# Reading substitutions in a minibinder against a bacterial GIY-YIG nuclease family protein

The target, a bacterial GIY-YIG nuclease family protein: MTSGIYQLLIYLPYKVDIEIGKLGRFQFKSGYYVYTGSAMNGLESRITRHKRKQKRLHWHIDYLLEYAEIIDAVTYPTKDRLECAFNNRILLMQNCQIPVKYFGSSDCNCITHLLYFEEKPNIAP

The starting binder, 82 residues long: NEIIEELMEALAKSWIEAIAKVVGEEKLEELGRLAKKFLDDPEFLNKIAKFKVEFMENADDPEEQRKLFEEFLEWLKKKAAQ

Here is the predicted structure of the unmutated complex.
């Protein structure tokens, strides 16, 4: 099992209101989202699970993925705690917006791990 | 200006330009000289990301934006001196 950091490029084709677990109800604009997460029990297994449409909702991202499609995934095998650093590189990109604070960030000091772009961002390493 | 161009390439052109309008190119150059060796440093990335968010949330208050910049620059000076 390879642990590390992953980033999902997600496309939402239309505006939708979504209840994100206990975090609250939010309006999500159509466009592109980048989600940064970590996997302790295998990067490939975690990404495969995120791509399934029939699953028990557990993480905040699961609720968004009921309406949106993963169009790319990038992984960074590592034992280091670098989730926030990789997320912050995305946050610093041109035209990045924060759709929902505290999304997927309960284990770190990042404002959010879900970031929005009107046009498709380049997240390649 | 070579330092400012490097910052625009490493970070994002539009908010670097917004900072320059508020604090001037001289102050931005000082930030750039100190920051260039930390562009892959996780602590720096966290701090500058928080600065970006606070700066942009205060788009209608240039005096608060200047204060936020000076606080970030002072933090960066201390980090560079370590």
């Amino acid at each position: 099992m390879t642990s590390g950091i992953y980033q999902l490029l997600i496309y939402l084709p239309y505006k939708v209101d979504i209840e994100i677990g206990k975090l609250g109800r939010f309006q999500f604009k159509s466009g592109y989202y980048v989600y940064t997460g970590s996997a302790m029990n295998g990067l490939e297994s975690r990404i495969t699970r995120h791509k399934r449409k029939q699953k028990r909702l557990h993480w905040h991202i699961d609720y968004l993925l009921e309406y949106a499609e993963i169009i790319d995934a990038v992984t960074y095998p590592t034992k280091d705690r670098l989730e926030c650093a990789f997320n912050n590189r995305i946050l610093l990109m041109q035209n990045c917006q924060i759709p929902v604070k505290y999304f997927g960030s309960s284990d770190c000091n990042c404002i959010t791990h879900l970031l929005y772009f009107e046009e498709k961002p380049n997240i390649a390493p | 200006n070579e330092i400012i161009e490097e910052l625009m390439e490493a970070l994002a052109k539009s908010w670097i330009e917004a900072i320059a309008k508020v604090v001037g190119e001289e102050k931005l150059e000082e930030l750039g000289r100190l920051a260039k060796k930390f562009l892959d440093d996780p602590e720096f990335l966290n701090k500058i990301a928080k600065f970006k968010v606070e700066f942009m949330e205060n788009a209608d208050d240039p005096e608060e934006q200047r204060k936020l910049f000076e606080e970030f620059l002072e933090w960066l000076k201390k980090k560079a001196a370590q």

The site on the target combines a helical face (Cys84, Ala85, Asn88, Arg89, Leu91, Leu92) with nearby loop residues, including Met93, Gln94, Ile98, Lys101 and Asn109 to Ile111. The binder lays its helix 4 across this surface, while the turn leading into its helix 2 meets target Gln94.

All structures and binding effects here are computed predictions, not measurements. Each candidate is built on, and compared with, the best design so far, which I call the reference.

## Candidate 1: Val53Gln

Binder Val53, in helix 4, rests against target Leu91, Ile98 and Ile111. Val53Gln is predicted to be a large loss for binding. No reliable bound arrangement emerges, probably because a longer, polar side chain finds no hydrogen-bonding partners among these hydrophobic neighbours. The starting design remains the reference.

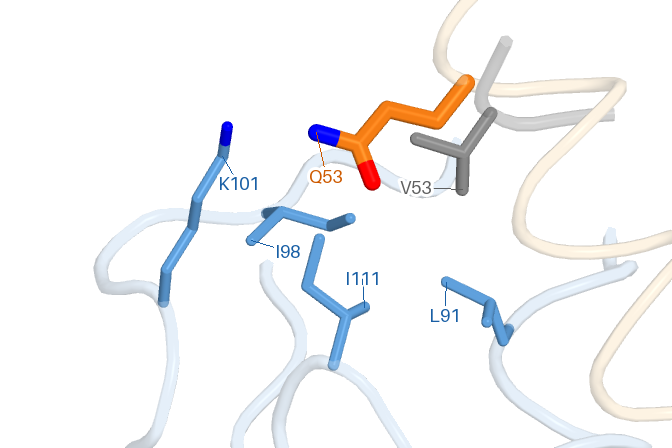
Val53Gln near target Leu91, Ile98, Lys101 and Ile111, with the old side chain in gray, the new one in orange and target residues in blue. Here and below, any dashes link polar atoms that lie close in one sampled model; a bond that most other predictions lack is treated as absent in the text.

## Candidate 2: Lys52Ser

Binder Lys52, also in helix 4, hydrogen-bonds to the backbone of target Leu91, Leu92 and Met93 and lies against Leu92. The model says Lys52Ser greatly weakens the interface, and it cannot place the binder with confidence. Lysine likely caps the exposed carbonyls where the target helix ends, which serine is too short to reach. Lys52 stays.

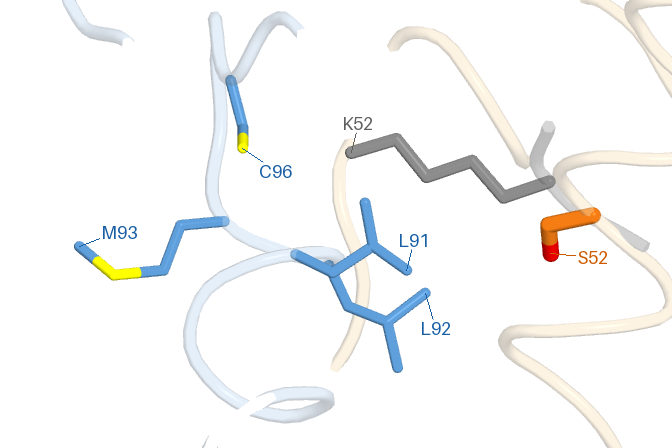
Lys52Ser beside target Leu91, Leu92, Met93 and Cys96.

## Candidate 3: Ala12Tyr/Ala49Trp

Binder Ala12, in the turn, touches target Gln94, and binder Ala49, in helix 4, touches target Asn88 and Leu91. Carrying both substitutions, the binder is expected to attach far less firmly, with no dependable docking position. Crowding is plausible when aromatic rings replace methyl groups, but this pair alone cannot show which change is responsible. Neither is kept.

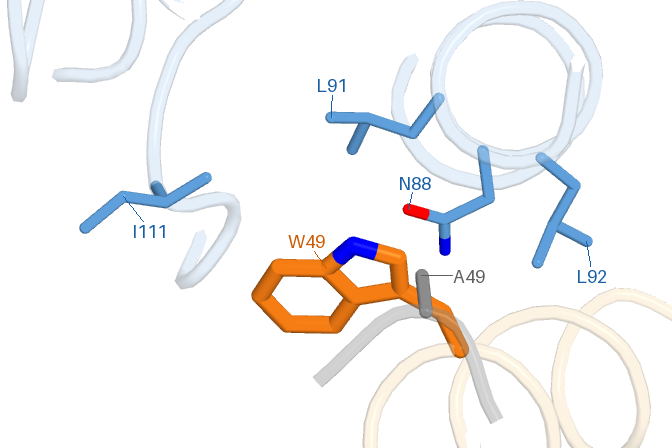
The Ala49Trp substitution with target Asn88, Leu91, Leu92 and Ile111.

## Candidate 4: Ile16Val/Lys50His

Binder Ile16, in helix 2, has no persistent target contact, and binder Lys50, in helix 4, only grazes target Asn109. Under this variant, interaction with the target is predicted to be strongly favoured.

Val16 still makes no lasting contact, whereas His50 hydrogen-bonds to the backbone of target Asn109 and leans on Ile111. A ring offering both a polar nitrogen and a flat face seems suited to that loop, though the pair does not separate the two contributions. This becomes the reference.

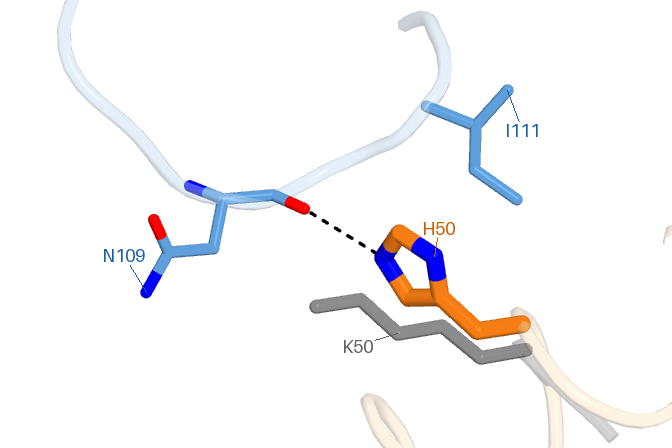
The Lys50His substitution with target Asn109 and Ile111.

## Candidate 5: Met8Glu

Binder Met8 sits in helix 1 with no regular target contact. Met8Glu is predicted to be about binding-neutral. The glutamate does not engage the target either, which probably explains why the added charge is tolerated. Binder Leu11 picks up a contact with target Leu92, without evident benefit, and the reference is unchanged.

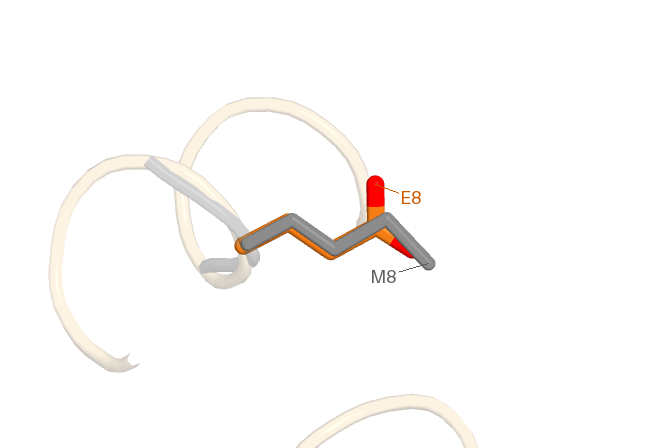
Met8Glu, with no target residue near enough to draw.

## Candidate 6: Ala10Val

Binder Ala10 is another helix 1 residue without a sustained target contact. The model says Ala10Val leaves the interface about as strong as before. Val10 stays clear of the target too. Elsewhere, binder Leu11 and Asn46 settle against target Leu92 and Asn109 respectively, while binder Trp15 leaves Leu92. These shifts seem to amount to little, and the substitution is not adopted.

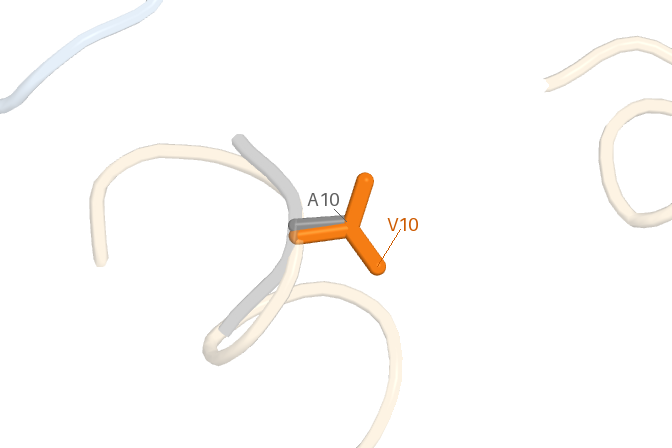
Ala10Val, with no target residue within drawing range.

## Candidate 7: Asn46Met

Binder Asn46, in helix 4, only brushes target Asn88, Asn109 and Cys110. Carrying Asn46Met, the binder is expected to attach more firmly. Met46 nestles against target Cys84, Asn109 and Cys110. Its longer, flexible, nonpolar side chain apparently fills space between the target's helix and loop that asparagine leaves open. This is the new reference.

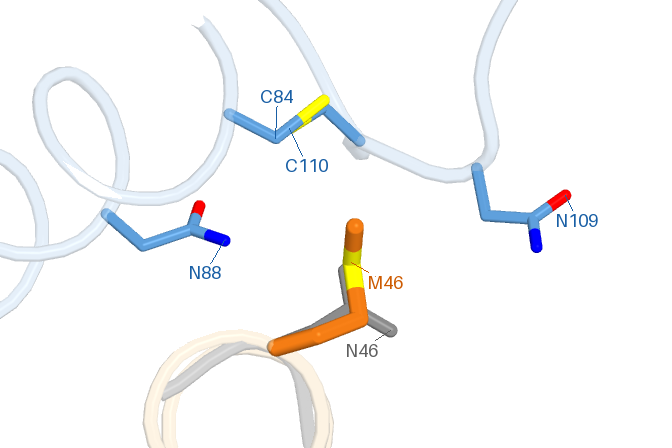
Asn46Met among target Cys84, Asn88, Asn109 and Cys110.

## Candidate 8: Ser14Gly

Binder Ser14, near the start of helix 2, hydrogen-bonds to target Gln94 through both its backbone and its side chain. Under Ser14Gly, interaction is predicted to be disfavoured. The backbone bond survives and binder Ala12 gains contact with target Met93, but the hydroxyl's bond is gone. That loss, perhaps with glycine's extra flexibility, is the likely cost. Ser14 is retained.

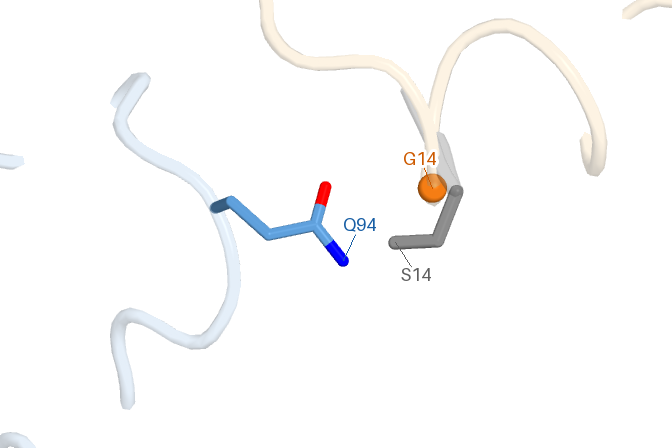
Ser14Gly next to target Gln94.

## Candidate 9: Asp40Tyr/Leu45Tyr

Binder Asp40, in a loop, forms a salt bridge with target Arg89, while binder Leu45, in helix 4, lies against target Ala85 and Arg89. Asp40Tyr/Leu45Tyr is a large predicted loss for binding, leaving no trustworthy complex. The pair removes a complementary charge and adds bulk beside the target helix, and either could matter. Both substitutions are dropped.

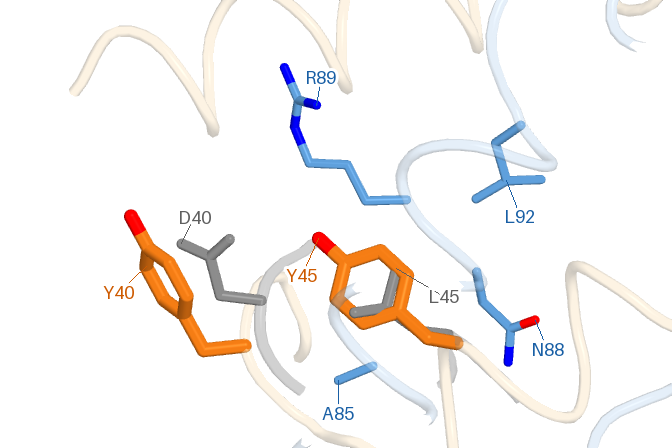
Asp40Tyr/Leu45Tyr with target Ala85, Asn88, Arg89 and Leu92.

## Candidate 10: Ala12Gly

Binder Ala12 sets its methyl group beside target Gln94. The model says Ala12Gly weakens the interface. Gly12 makes only glancing contact with target Leu92 and Gln94, so the methyl probably supplies useful packing and may also steady the turn. The reference keeps alanine.

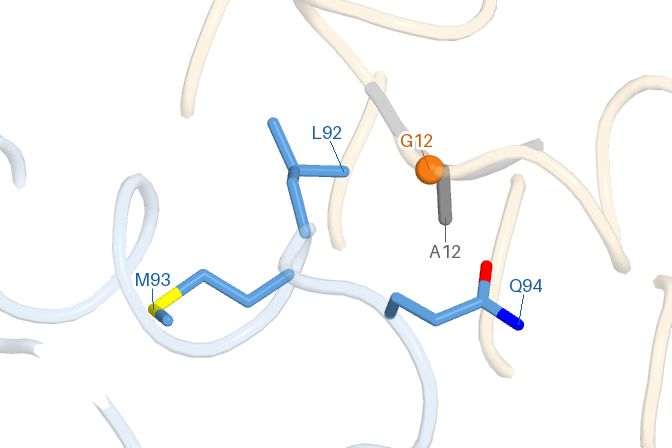
Ala12Gly near target Leu92, Met93 and Gln94.

## Candidate 11: Leu45Arg

Binder Leu45 covers target Ala85 and part of Arg89. Carrying Leu45Arg, the binder is expected to attach much less firmly, and its placement becomes uncertain. Arginine presumably loses leucine's compact hydrophobic fit, and it brings a positive charge close to the target's own Arg89. It is not carried forward.

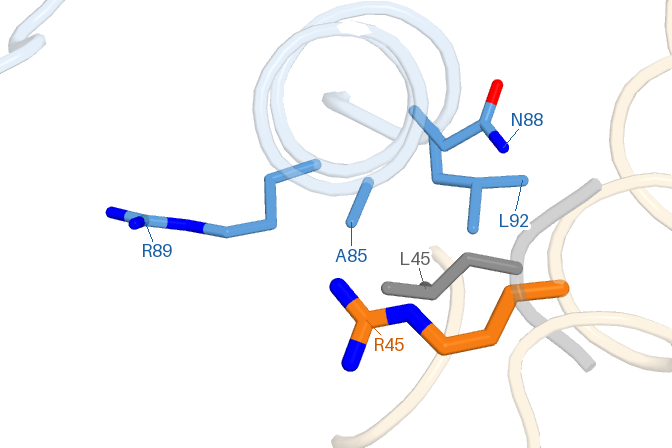
Leu45Arg facing target Ala85, Asn88, Arg89 and Leu92.

## Candidate 12: Ala49Val

Binder Ala49 sits against target Asn88 and Leu91. Under Ala49Val, interaction is predicted to be strongly disfavoured, and no convincing bound structure appears. Valine is only modestly larger, which suggests that the helices approach too closely here for a branched side chain. That would also fit the earlier pair containing Ala49Trp. Alanine stays.

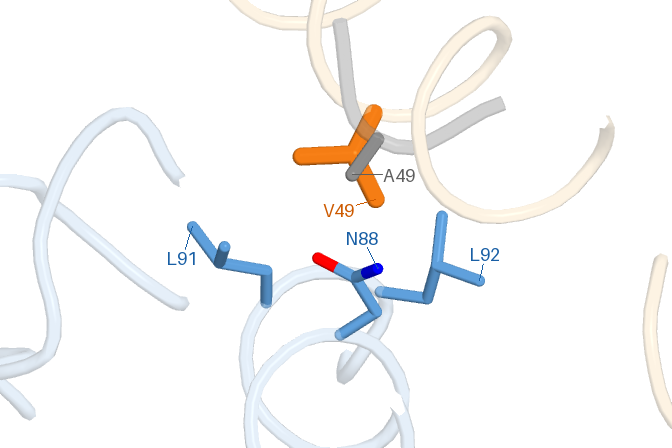
Ala49Val against target Asn88, Leu91 and Leu92.

## Candidate 13: Ala12Tyr

Here binder Ala12, the neighbour of target Gln94, becomes tyrosine with no accompanying change. Ala12Tyr is predicted to be a large loss for binding.

Tyr12 finds no lasting target contact. Binder Lys13 and Ser14 lose their hydrogen bonds to target Gln94, leaving Ser14 merely resting against it. The ring seems to displace the turn from its partner, and the reference stands.

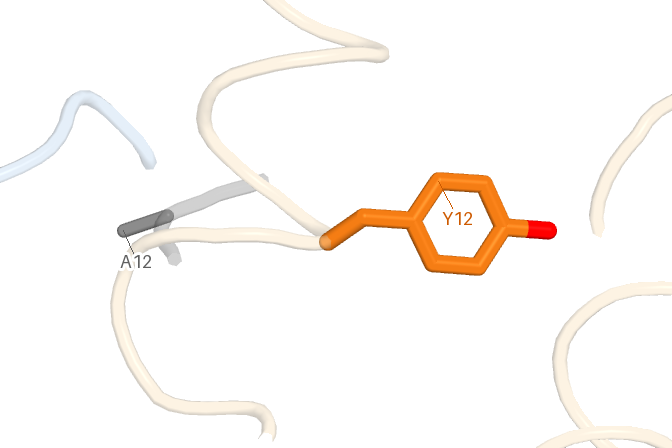
Ala12Tyr, with the old binder laid onto the new pose and no target residue close enough to draw.

## Candidate 14: His50Lys

Binder His50 hydrogen-bonds to the backbone of target Asn109 and lies on Ile111. This substitution restores lysine while keeping Val16 and Met46. The model says His50Lys greatly weakens the interface.

Lys50 lacks that hydrogen bond and only skims target Ile111, and binder Met46 loses touch with target Cys110. This isolates position 50 and supports histidine as a major contributor to the Ile16Val/Lys50His gain, though it says nothing about Val16 alone. His50 is kept.

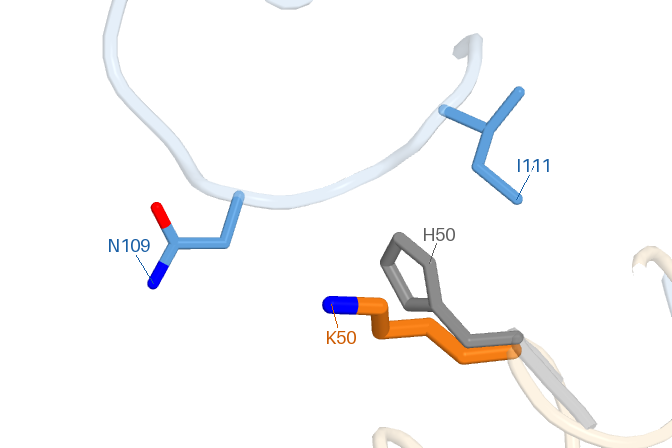
His50Lys beside target Asn109 and Ile111.

## Candidate 15: Ala12Phe

Binder Ala12, still touching target Gln94, now receives an aromatic ring without a hydroxyl. Carrying Ala12Phe, the binder is expected to attach far less firmly.

Phe12 does contact target Met93 and Gln94, and binder Ser14 gains packing against Gln94, but the backbone hydrogen bonds from binder Lys13 and Ser14 to Gln94 disappear. Taken with glycine and tyrosine, this suggests that alanine provides some packing while letting the backbone come close. The reference is unchanged.

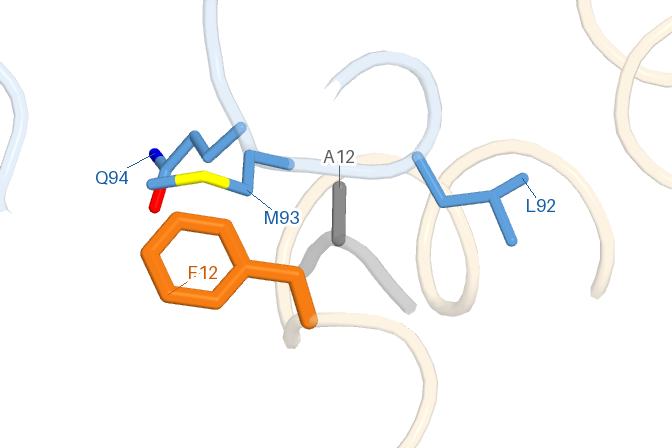
Ala12Phe with target Leu92, Met93 and Gln94.

## Candidate 16: Lys13Gln/Ser14His

Binder Lys13 and Ser14 both hold target Gln94 through their backbones, and Ser14 adds its hydroxyl. Under Lys13Gln/Ser14His, interaction is predicted to be strongly disfavoured. Gln13 hardly reaches Gln94 and His14 simply leans on it, with the hydrogen bonds gone. Losing serine's small polar side chain would fit the Ser14Gly result, but Gln13 may share the blame. Neither is adopted.

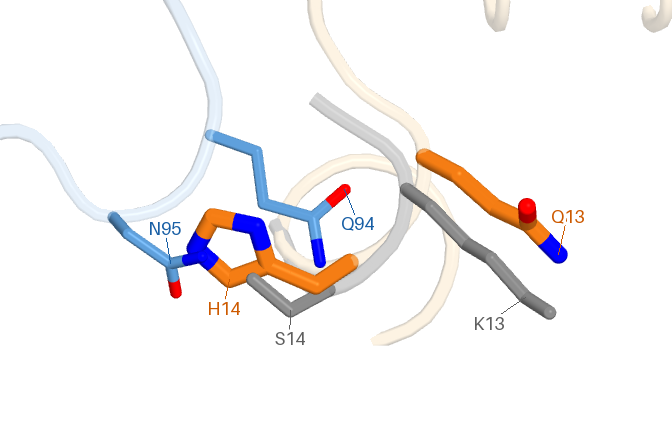
Lys13Gln/Ser14His near target Gln94 and Asn95.

## Candidate 17: Ile48Glu

Binder Ile48, in helix 4, presses against target Leu92. Ile48Glu is a large predicted loss for binding, with no well-defined complex. A carboxylate is costly to bury against leucine, and it may also disturb the binder's own packing. Ile48 remains.

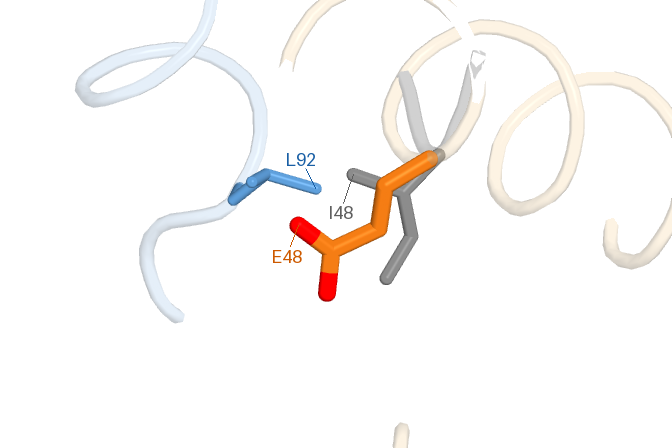
Ile48Glu beside target Leu92, with the variant laid onto the earlier design's pose.

## Candidate 18: Trp15Phe

Binder Trp15, in helix 2, also lies against target Leu92. The model says Trp15Phe strengthens the interface. Phe15 only grazes Leu92, and binder Lys52 gives up its hydrogen bond to that residue's backbone, so the contacts do not explain the gain. A smaller ring might fit the binder's core better, but that is conjecture. This becomes the reference.

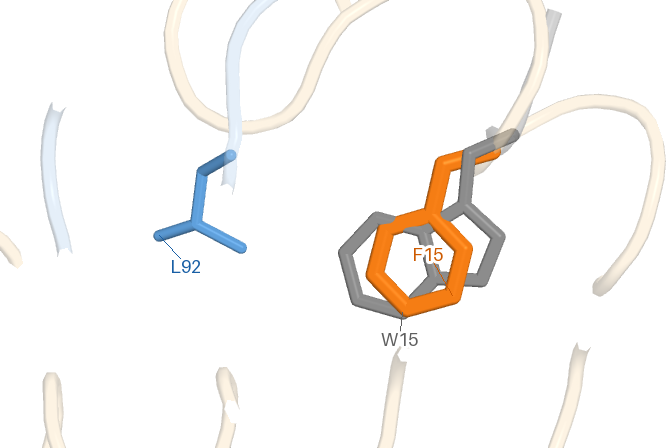
Trp15Phe next to target Leu92.

## Candidate 19: Leu45Phe

Binder Leu45, against target Ala85 and Arg89, is exchanged for another hydrophobic residue. Carrying Leu45Phe, the binder is expected to attach much less firmly, and the model finds no reliable way to seat it. Alongside arginine and the tyrosine-containing pair, this suggests that leucine's size and shape matter, and that being nonpolar is not enough. The reference stands.

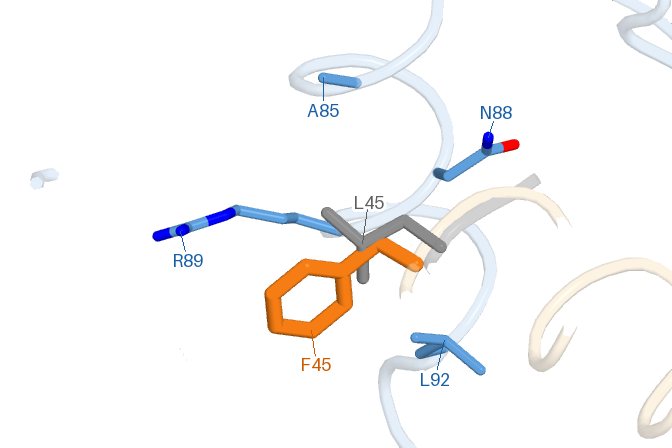
Leu45Phe facing target Ala85, Asn88, Arg89 and Leu92.

## The final design

The best design overall is candidate 18, carrying Trp15Phe/Ile16Val/Asn46Met/Lys50His. Its interface is modelled with confidence, and it is predicted to bind far better than the start.

Its sequence: NEIIEELMEALAKSFVEAIAKVVGEEKLEELGRLAKKFLDDPEFLMKIAHFKVEFMENADDPEEQRKLFEEFLEWLKKKAAQ

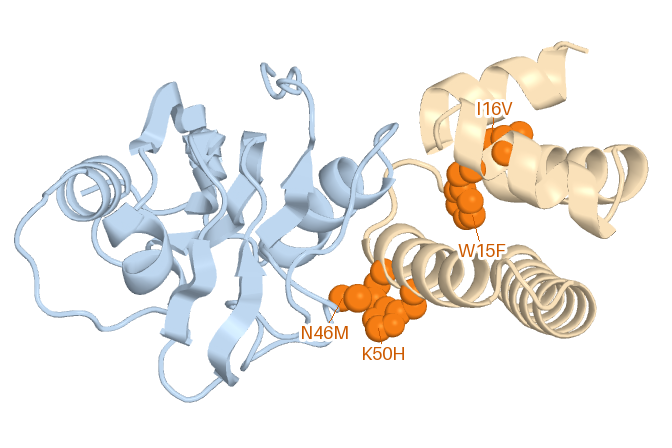
The whole final complex, with the target in pale blue, the binder in pale orange and side chains that differ from the start as orange spheres.

## What this target wants from a binder

The predictions favour a closely fitted helix 4 on the binder: leucine at 45 against target Ala85 and Arg89, hydrophobic isoleucine at 48 against Leu92, small alanine at 49 against Asn88 and Leu91, and valine at 53 against Leu91, Ile98 and Ile111. Polar or charged replacements at binder positions 45, 48 and 53 fare badly, as does added bulk at 45 or 49.

Around that core, they favour methionine at binder position 46 to reach target Cys84 and Cys110, histidine at 50 to engage the Asn109 backbone and Ile111, and lysine at 52 to reach the Leu91 backbone. Salt bridges from binder Asp40 to target Arg89 and binder Glu57 to target Lys101 persist, though neither is tested alone.

At target Gln94, the predictions favour alanine at binder position 12 and serine at 14, with the backbone at 13 and 14 close enough to hydrogen-bond. Phenylalanine is preferred to tryptophan at binder position 15, for unclear reasons. Avoid glycine at 12 or 14, and especially aromatic rings at 12, which appear to cost the turn its hydrogen bonds to the target.